Researcher: The target is an F-93 winged-helix domain-containing protein from Halobacteria, and the binder is a nanobody.

Target sequence: MALVDERKVQVLDYIHDNEPITGYDIASDKDNDIDYTQSYIYDVLGELEDEGMIEVADREPEGRKRVHYQLTENGRLLLEALDRIDP

Starting nanobody: DVQLVESGGGSVQAGGSLRLSCAASGRTSNIFVYAWFRQAPGKEREFVVAINLRRGRTSYADSVKGRFTISVDNAKDTVYLQMNSLKPEDTAVYYCAAFRYEGEDGSIVDYWGLGTQVTVSS

Backbone model:
């Protein structure tokens, strides 16, 4: 069972380039290489958060529903190891 | 089509050492990264170290730098993790991971072992 597949790597790449960013923004950008349904993007984001690769970046007092994500240290280290970003 | 089998886990006192092994078998061609992750109960899976075979580059999490060393025996498709100066916070299941290129488009596929338990007592 793959923990980090190509589709998850693509989402991590996009977050790295655009963090902090919402799941809506990831799913709405038609120019990125991530051509998945909105529902799938939210599933991937949930899995990445549960795996400790991304975290919530924005903590507005009322804004639990407006979640912005950023990479954790683990997410950055994984992308570095995979030659996706420079150390 | 890639299988990873970890070994070498066990119980040790704080300050001690352990050496983990991860034997890869199957379609191991084009593996370009081996990595170790760990997961303590109730915690998120944590990156520990990776070695990029194409670049000859190692990347260590800050929490293990200077204490852990990754190495690879390419002839045996086996990766090792030497863990020195172990601390109770190193207690976790350690997972071996391999990342391989697949297809002509350069897609990455990851493979994971079942993990080996490391327990460090104070």
């Amino acid at each position: 069972m793959a923990l980090v597949d190509e589709r998850k790597v693509q989402v991590l790449d996009y977050i790295h380039d655009n963090e902090p960013i919402t799941g809506y923004d990831i799913a709405s950008d038609k120019d990125n290489d991530i051509d998945y349904t909105q529902s799938y993007i939210y599933d991937v984001l949930g899995e990445l958060e549960d795996e400790g690769m991304i975290e919530v970046a924005d903590r507005e007092p009322e804004g639990r529903k407006r979640v912005h994500y950023q990479l954790t240290e683990n997410g950055r280290l994984l992308l570095e190891a995979l030659d996706r970003i420079d150390p | 089509d890639v299988q990873l089998v970890e070994s070498g886990g066990g119980s040790v006192q704080a300050g001690g050492s352990l050496r983990l092994s991860c034997a890869a078998s199957g379609r191991t061609s084009n593996i370009f990264v081996y990595a170790w992750f760990r997961q303590a109960p109730g915690k998120e899976r944590e990156f520990v170290v990776a070695i990029n075979l194409r670049r000859g580059r190692t990347s260590y999490a800050d929490s293990v730098k200077g204490r852990f060393t990754i190495s690879v025996d390419n002839a045996k498709d086996t990766v090792y993790l030497q863990m020195n100066s172990l601390k109770p916070e190193d207690t976790a299941v350690y997972y071996c991971a391999a990342f391989r290129y697949e297809g002509e488009d350069g897609s990455i596929v990851d493979y994971w072992g079942l993990g080996t338990q490391v327990t460090v007592s104070s």

Numbering runs sequentially along each chain, without an antibody scheme. How does this design sit?

Modeller: However plausible they seem, these structures and binding effects are computed, not measured. Binder Phe32 and Val33 in CDR1 and Phe99 in CDR3 gather around target Leu82, with Phe99 also reaching target Leu78. In CDR2, Asn52, Arg55 and Arg57 converge on target Asp83. CDR3 Asp110 and framework Trp112 lie along the target's N-terminal loop, while framework Phe47 rests on target Asn74 and Leu77.

Researcher: Call the best design so far the parent. What happens when the binder takes p.Phe99Glu and p.Asp110Lys?

Modeller: This variant is predicted to bind more weakly. In the parent, Phe99 covers target Leu78 and Leu82, and Asp110 hydrogen-bonds to the backbone of target Leu3 and Val4. The variant cannot be placed reliably, so its contacts are unknown. A charge among leucines is a plausible cost, but the pair doesn't separate the swaps.

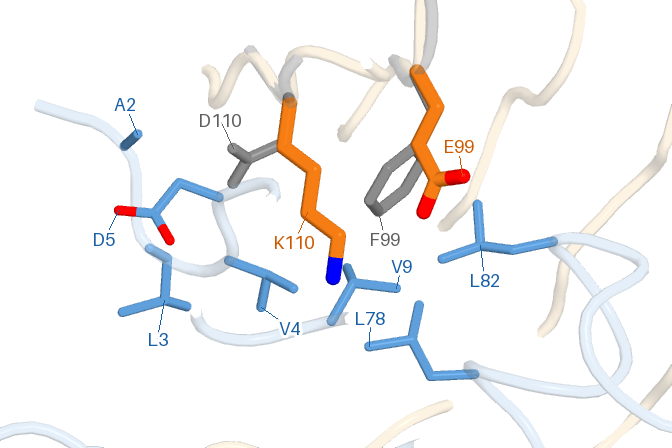
The swaps p.Phe99Glu and p.Asp110Lys are laid onto the parent's pose, with old side chains gray, new ones orange and target residues, including Val4, Leu78 and Leu82, blue. These views use one predicted model apiece and draw its polar contacts as dashes; the text goes by what most predictions agree on, which may be fewer bonds.

Researcher: And p.Phe99Asp with p.Asp110Ala?

Modeller: That is a predicted loss, with no dependable structure. Aspartate would bring charge to the target's leucines, and alanine's side chain cannot hydrogen-bond to its N-terminal loop. Either could be responsible.

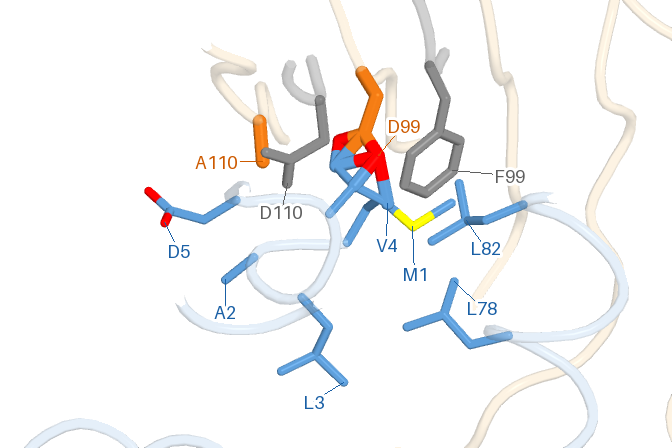
The swaps p.Phe99Asp and p.Asp110Ala appear with target Leu3, Val4, Leu78 and Leu82.

Researcher: What about p.Asp110Lys alone?

Modeller: Predicted binding is about the same, so the parent stays. The nanobody shifts, and Lys110 trades aspartate's contacts for a salt bridge with target Glu51 and contact with target Asp5, including a backbone hydrogen bond. It also approaches the like charge of target Lys8, while binder Trp112 leaves target Leu3. These changes may cancel out. Since lysine alone is tolerated, Glu99 looks responsible for the earlier pair's loss.

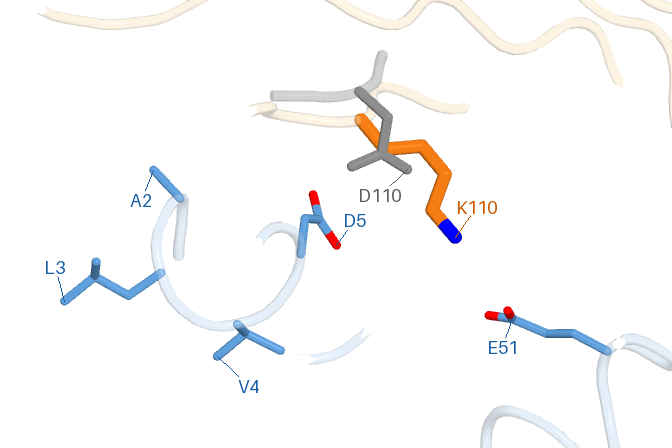
The swap p.Asp110Lys is shown with target Ala2 through Asp5 and Glu51.

Researcher: How do p.Arg54Gln and p.Phe99Glu fare?

Modeller: They are expected to hurt. Binder Arg54 in CDR2 has no lasting target contact, whereas Phe99 sits against the target's leucines. The variant's placement is uncertain, but suspicion again falls on exchanging a hydrophobic ring for a carboxylate, which is costly to take out of water.

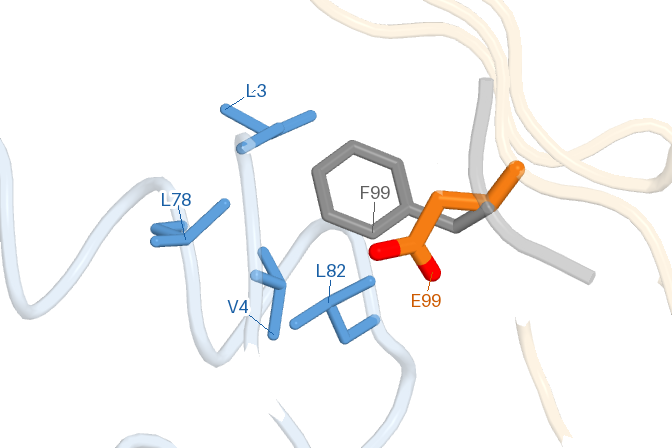
The swap p.Phe99Glu is shown with target Leu3, Val4, Leu78 and Leu82.

Researcher: What does p.Asp110Ile do?

Modeller: It is predicted to destabilize the complex, and no trustworthy pose emerges. Isoleucine can make neither aspartate's hydrogen bonds to the target backbone nor lysine's alternative salt bridge, which suggests that this position needs a polar group.

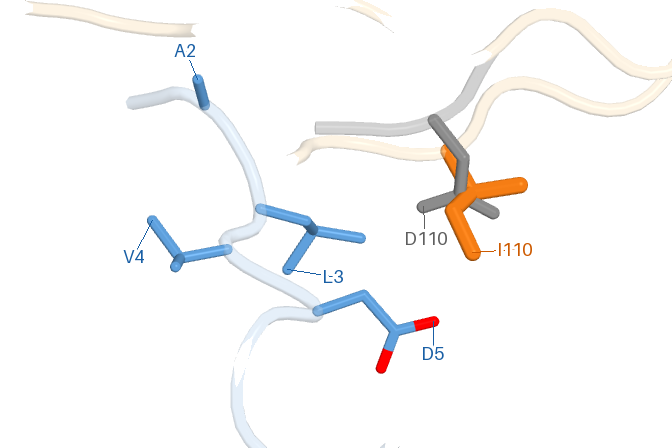
The swap p.Asp110Ile appears beside target Ala2 through Asp5.

Researcher: What about p.Val33Glu with p.Asp110Ser?

Modeller: The pair is predicted to bind more weakly. The parent's Val33 leans on target Leu82, an unlikely partner for a charge, and its Asp110 holds the target's N-terminal loop. The new contacts are unresolved, and this variant alone cannot assign the loss to either swap.

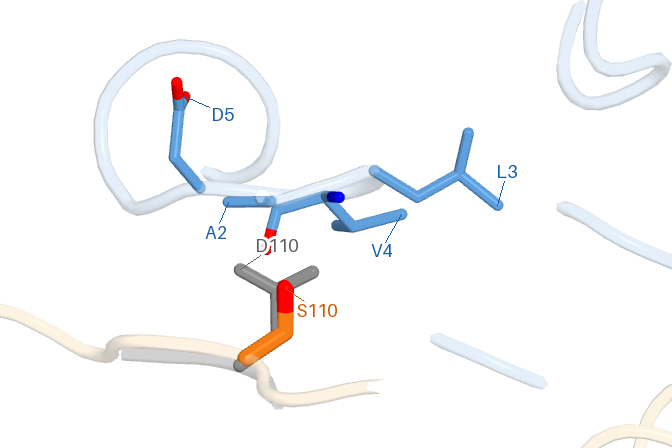
The swap p.Asp110Ser is laid onto the parent's pose beside target Ala2 through Asp5.

Researcher: And p.Val33Leu?

Modeller: It gives a predicted loss. Leucine keeps the hydrophobic character that valine offers target Leu82, yet the variant finds no convincing placement. Both leucine and glutamate reach farther than valine, so space here may be limited.

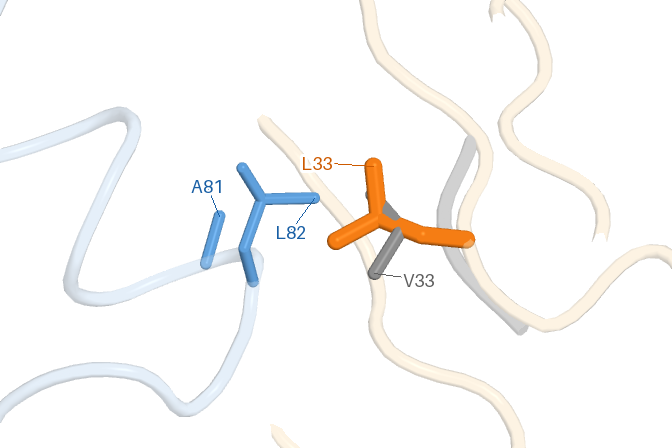
The swap p.Val33Leu is shown with target Ala81 and Leu82.

Researcher: What comes of p.Arg55Met?

Modeller: Predicted binding is essentially unchanged, and the swap is not kept. Methionine still lies against target Asp83 but cannot form arginine's salt bridge. Binder Asn52 also loses its hydrogen bond to that aspartate, while framework Arg45 picks up contact with target Met1. This particular salt bridge seems dispensable.

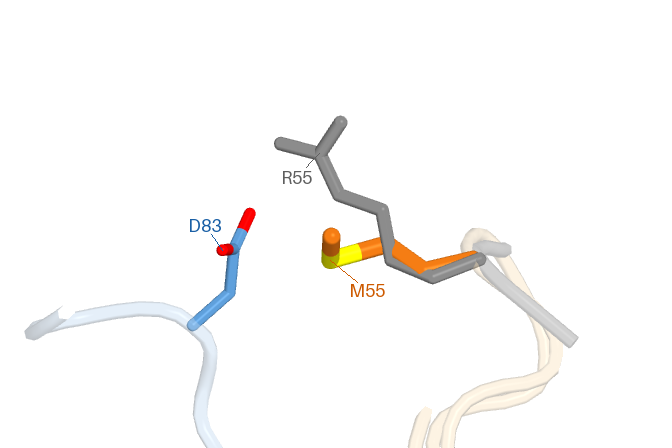
The swap p.Arg55Met appears beside target Asp83.

Researcher: What about p.Asp110Ser alone?

Modeller: This variant is predicted to bind far more tightly and becomes the parent. Serine keeps the hydrogen bonds to the backbone of target Leu3 and Val4, without aspartate's packing against target Ala2 and Val4. Binder Phe47 also gains contact with target Leu78. A small, neutral hydroxyl may satisfy that backbone without the cost of partly burying a charge. The earlier loss with this same swap now points to its partner, p.Val33Glu.

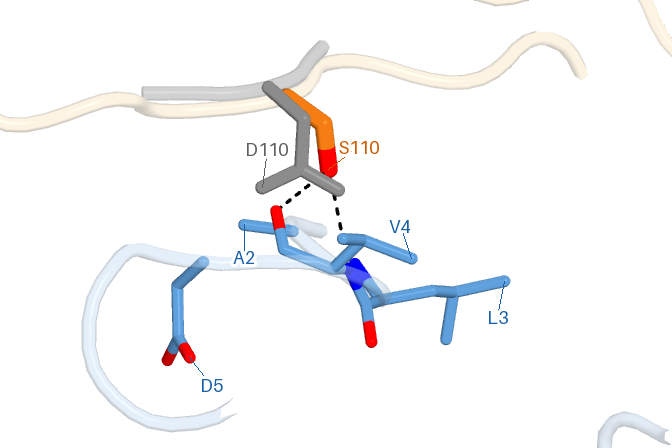
The swap p.Asp110Ser is shown with target Ala2 through Asp5.

Researcher: With Ser110 carried forward, what do p.Arg54Asp and p.Gly56Asp do?

Modeller: They are predicted to be neutral, so the parent stands. Neither CDR2 position engages the target consistently, before or after, which may be why so much added negative charge is tolerated.

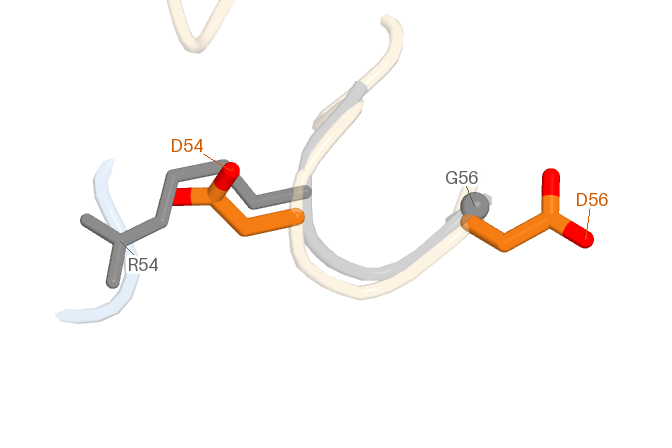
The swaps p.Arg54Asp and p.Gly56Asp are shown, with no target residue near enough to draw.

Researcher: How about p.Ala50Tyr with p.Ser107Gly?

Modeller: That is a predicted gain, and both swaps join the parent. In CDR2, Ala50 only grazes target Ala81, whereas tyrosine lies against target Glu80 and Ala81 and hydrogen-bonds to the glutamate. In CDR3, Gly107 retains just a trace of serine's contact with target Glu6. A ring filling unused space along the helix is a reasonable explanation, though neither swap is tested alone.

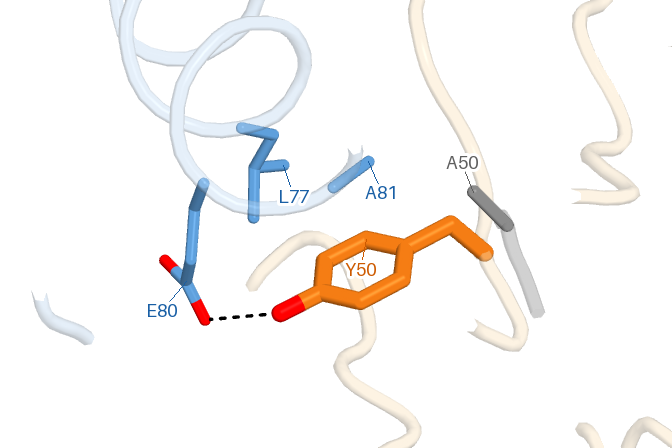
The swap p.Ala50Tyr appears with target Leu77, Glu80 and Ala81.

Researcher: What follows from p.Arg55Lys and p.Gly106Leu?

Modeller: No real change in binding is expected, and the parent stays. Lys55 remains against target Asp83 without the salt bridge, and Leu106 in CDR3 brushes target Glu6, where glycine has no regular contact. Binder Asp62 loses a backbone hydrogen bond to target Glu73, apparently at little net cost.

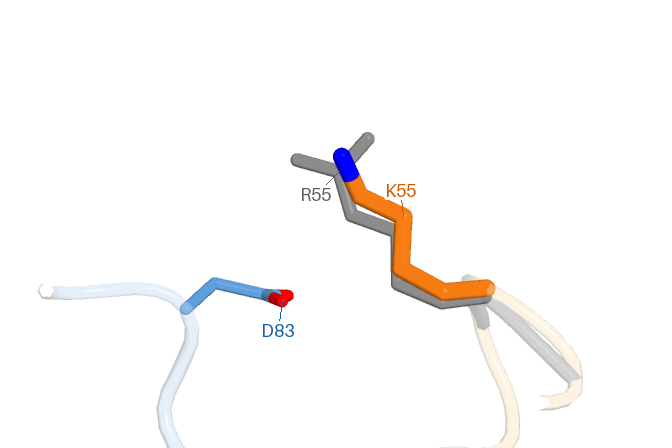
The swap p.Arg55Lys is shown beside target Asp83.

Researcher: And p.Arg55Lys with p.Gly56Asn?

Modeller: Predicted binding stays level, so neither is kept. Here lysine preserves both the packing and the salt bridge with target Asp83, while Asn56, like glycine, has no steady partner. Binder Arg45 gives up a backbone hydrogen bond to target Asn74.

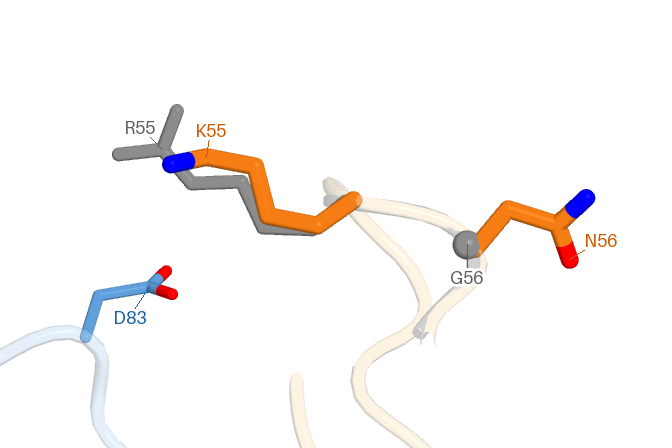
The swaps p.Arg55Lys and p.Gly56Asn appear with target Asp83.

Researcher: What about p.Arg55Lys with p.Asp105Glu?

Modeller: The variant is expected to bind about as well as the parent, which remains. Lys55 touches target Asp83 without bridging to it, and neither acid at CDR3 position 105 holds the target. The lysine variants thus fare alike with or without that salt bridge.

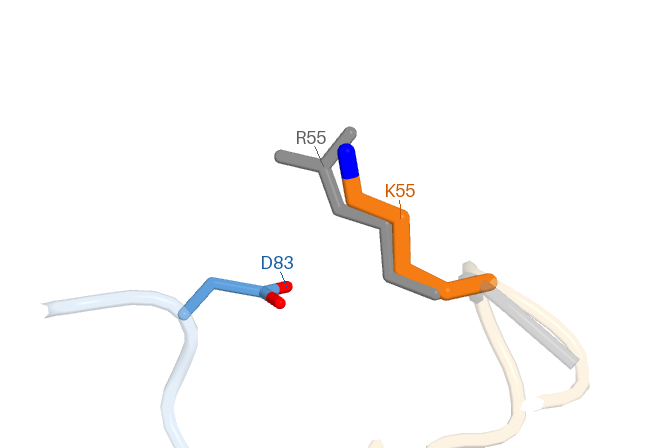
The swap p.Arg55Lys is drawn with target Asp83.

Researcher: How do p.Tyr50Val and p.Ser110Leu fare?

Modeller: They bring a large predicted loss. In the parent, Tyr50 hydrogen-bonds to target Glu80 and Ser110 to the backbone of target Val4, each also resting against its partner. The variant has no reliable pose, but neither new side chain could make those bonds. Leucine recalls the loss with isoleucine at 110, although either swap could contribute.

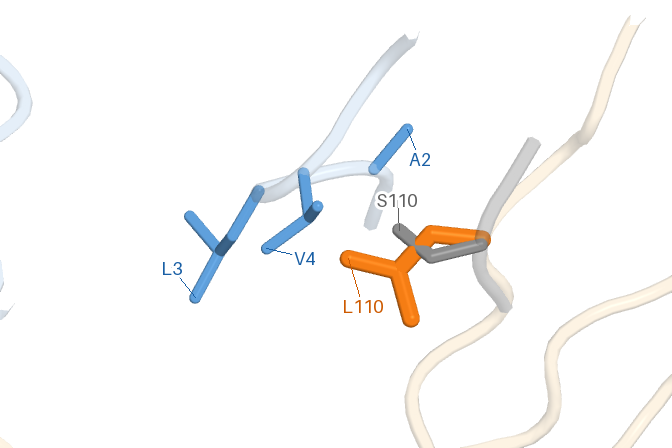
The swap p.Ser110Leu is laid onto the parent's pose beside target Ala2, Leu3 and Val4.

Researcher: What about p.Tyr50His, p.Phe99Ser, p.Tyr101Phe and p.Tyr111His together?

Modeller: They are predicted to destabilize the complex greatly, leaving its geometry uncertain. Histidine may fall short of tyrosine's reach to target Glu80, and serine could hardly replace Phe99 against target Val4, Leu78 and Leu82. In the parent's CDR3, Tyr101 only skims target Leu82 and Arg84, and Tyr111 has no lasting contact. Positions 50 and 99 are therefore the likelier causes, but neither is isolated.

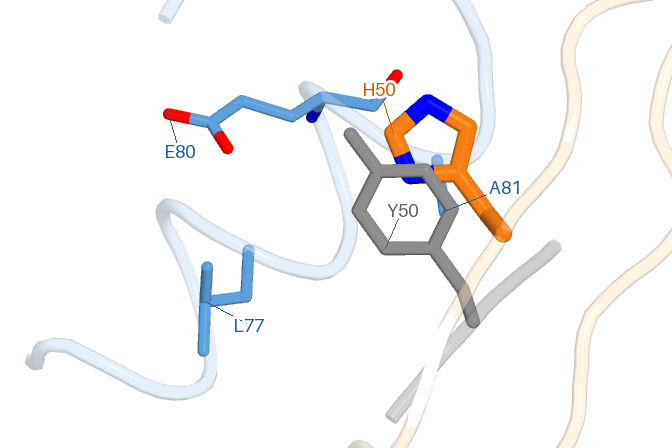
The swap p.Tyr50His appears with target Leu77, Glu80 and Ala81.

Researcher: And p.Ile31Val, p.Arg57Gly, p.Arg100Lys and p.Gly106Leu?

Modeller: This set is expected to help, and all four enter the parent. Gly57 gives up arginine's salt bridge with target Asp83, its contact with target Pro87 and its hydrogen bond to the backbone of target Glu80. Binder Arg55 now bonds to that backbone instead, though it loses its packing against target Asp83, and binder Ser59 gains a hydrogen bond to target Glu80. Binder positions 31 in CDR1 and 100 in CDR3 still lack steady contacts, and Leu106 only brushes target Glu6. Removing one arginine may let its neighbours settle better, but no single swap can take the credit.

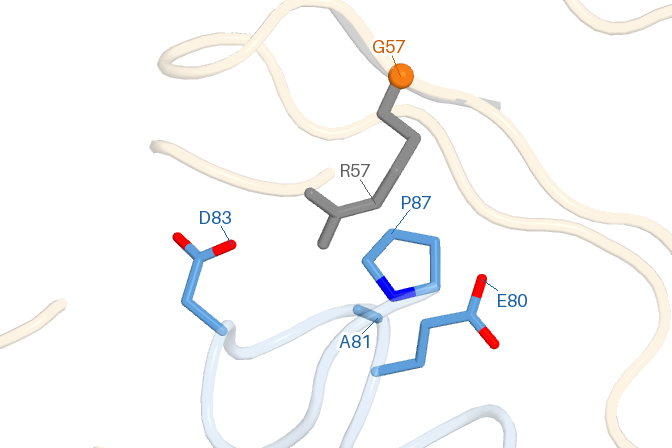
The swap p.Arg57Gly is shown with target Glu80, Ala81, Asp83 and Pro87.

Researcher: What does p.Asn52Asp do?

Modeller: The variant is predicted to bind far more weakly, so Asn52 stays. Its amide hydrogen-bonds to target Asp83 and the backbone of target Ala81. Aspartate has nearly the same shape, but it cannot donate those bonds and would face a like charge. That explanation is an inference, since the variant cannot be placed with confidence.

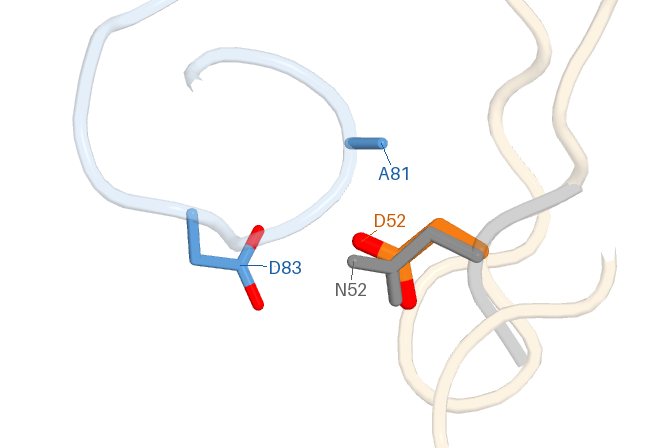
The swap p.Asn52Asp is laid onto the parent's pose beside target Ala81 and Asp83.

Researcher: Which design is best overall?

Modeller: The one carrying p.Ile31Val, p.Ala50Tyr, p.Arg57Gly, p.Arg100Lys, p.Gly106Leu, p.Ser107Gly and p.Asp110Ser. It is predicted to bind far more tightly than the start, with a confidently modelled interface.

Final nanobody: DVQLVESGGGSVQAGGSLRLSCAASGRTSNVFVYAWFRQAPGKEREFVVYINLRRGGTSYADSVKGRFTISVDNAKDTVYLQMNSLKPEDTAVYYCAAFKYEGEDLGIVSYWGLGTQVTVSS

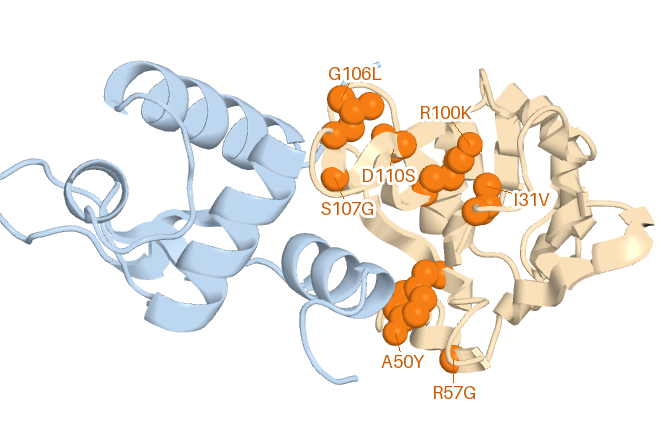
The whole final complex is shown with the target pale blue, the binder pale orange and the side chains that differ from the start as orange spheres.

Researcher: What does this target want from a binder?

Modeller: The predictions favor hydrophobic cover for the target's Leu77, Leu78 and Leu82, with well-placed hydrogen bonds around it. Binder Phe32, Phe47, Phe99 and Ile108 supply that cover, with a compact Val33 alongside and Trp112 against target Met1 and Leu3. At binder position 110 they favor a small, neutral hydrogen-bonding side chain for the target's N-terminal backbone, and serine gives the clearest predicted gain from one swap. Around target Glu80 and Asp83, they favor donors: binder Asn52 especially, joined by Tyr50, Ser59 and Arg55.

Binder positions 54, 56 and 105 appear tolerant, as does 55 while Arg57 is present, so a salt bridge is not automatically valuable. The predictions argue against an acid at binder position 52, longer side chains at 33, bulky hydrophobic ones at 110 and, judging from combined swaps only, acidic or small polar replacements for Phe99.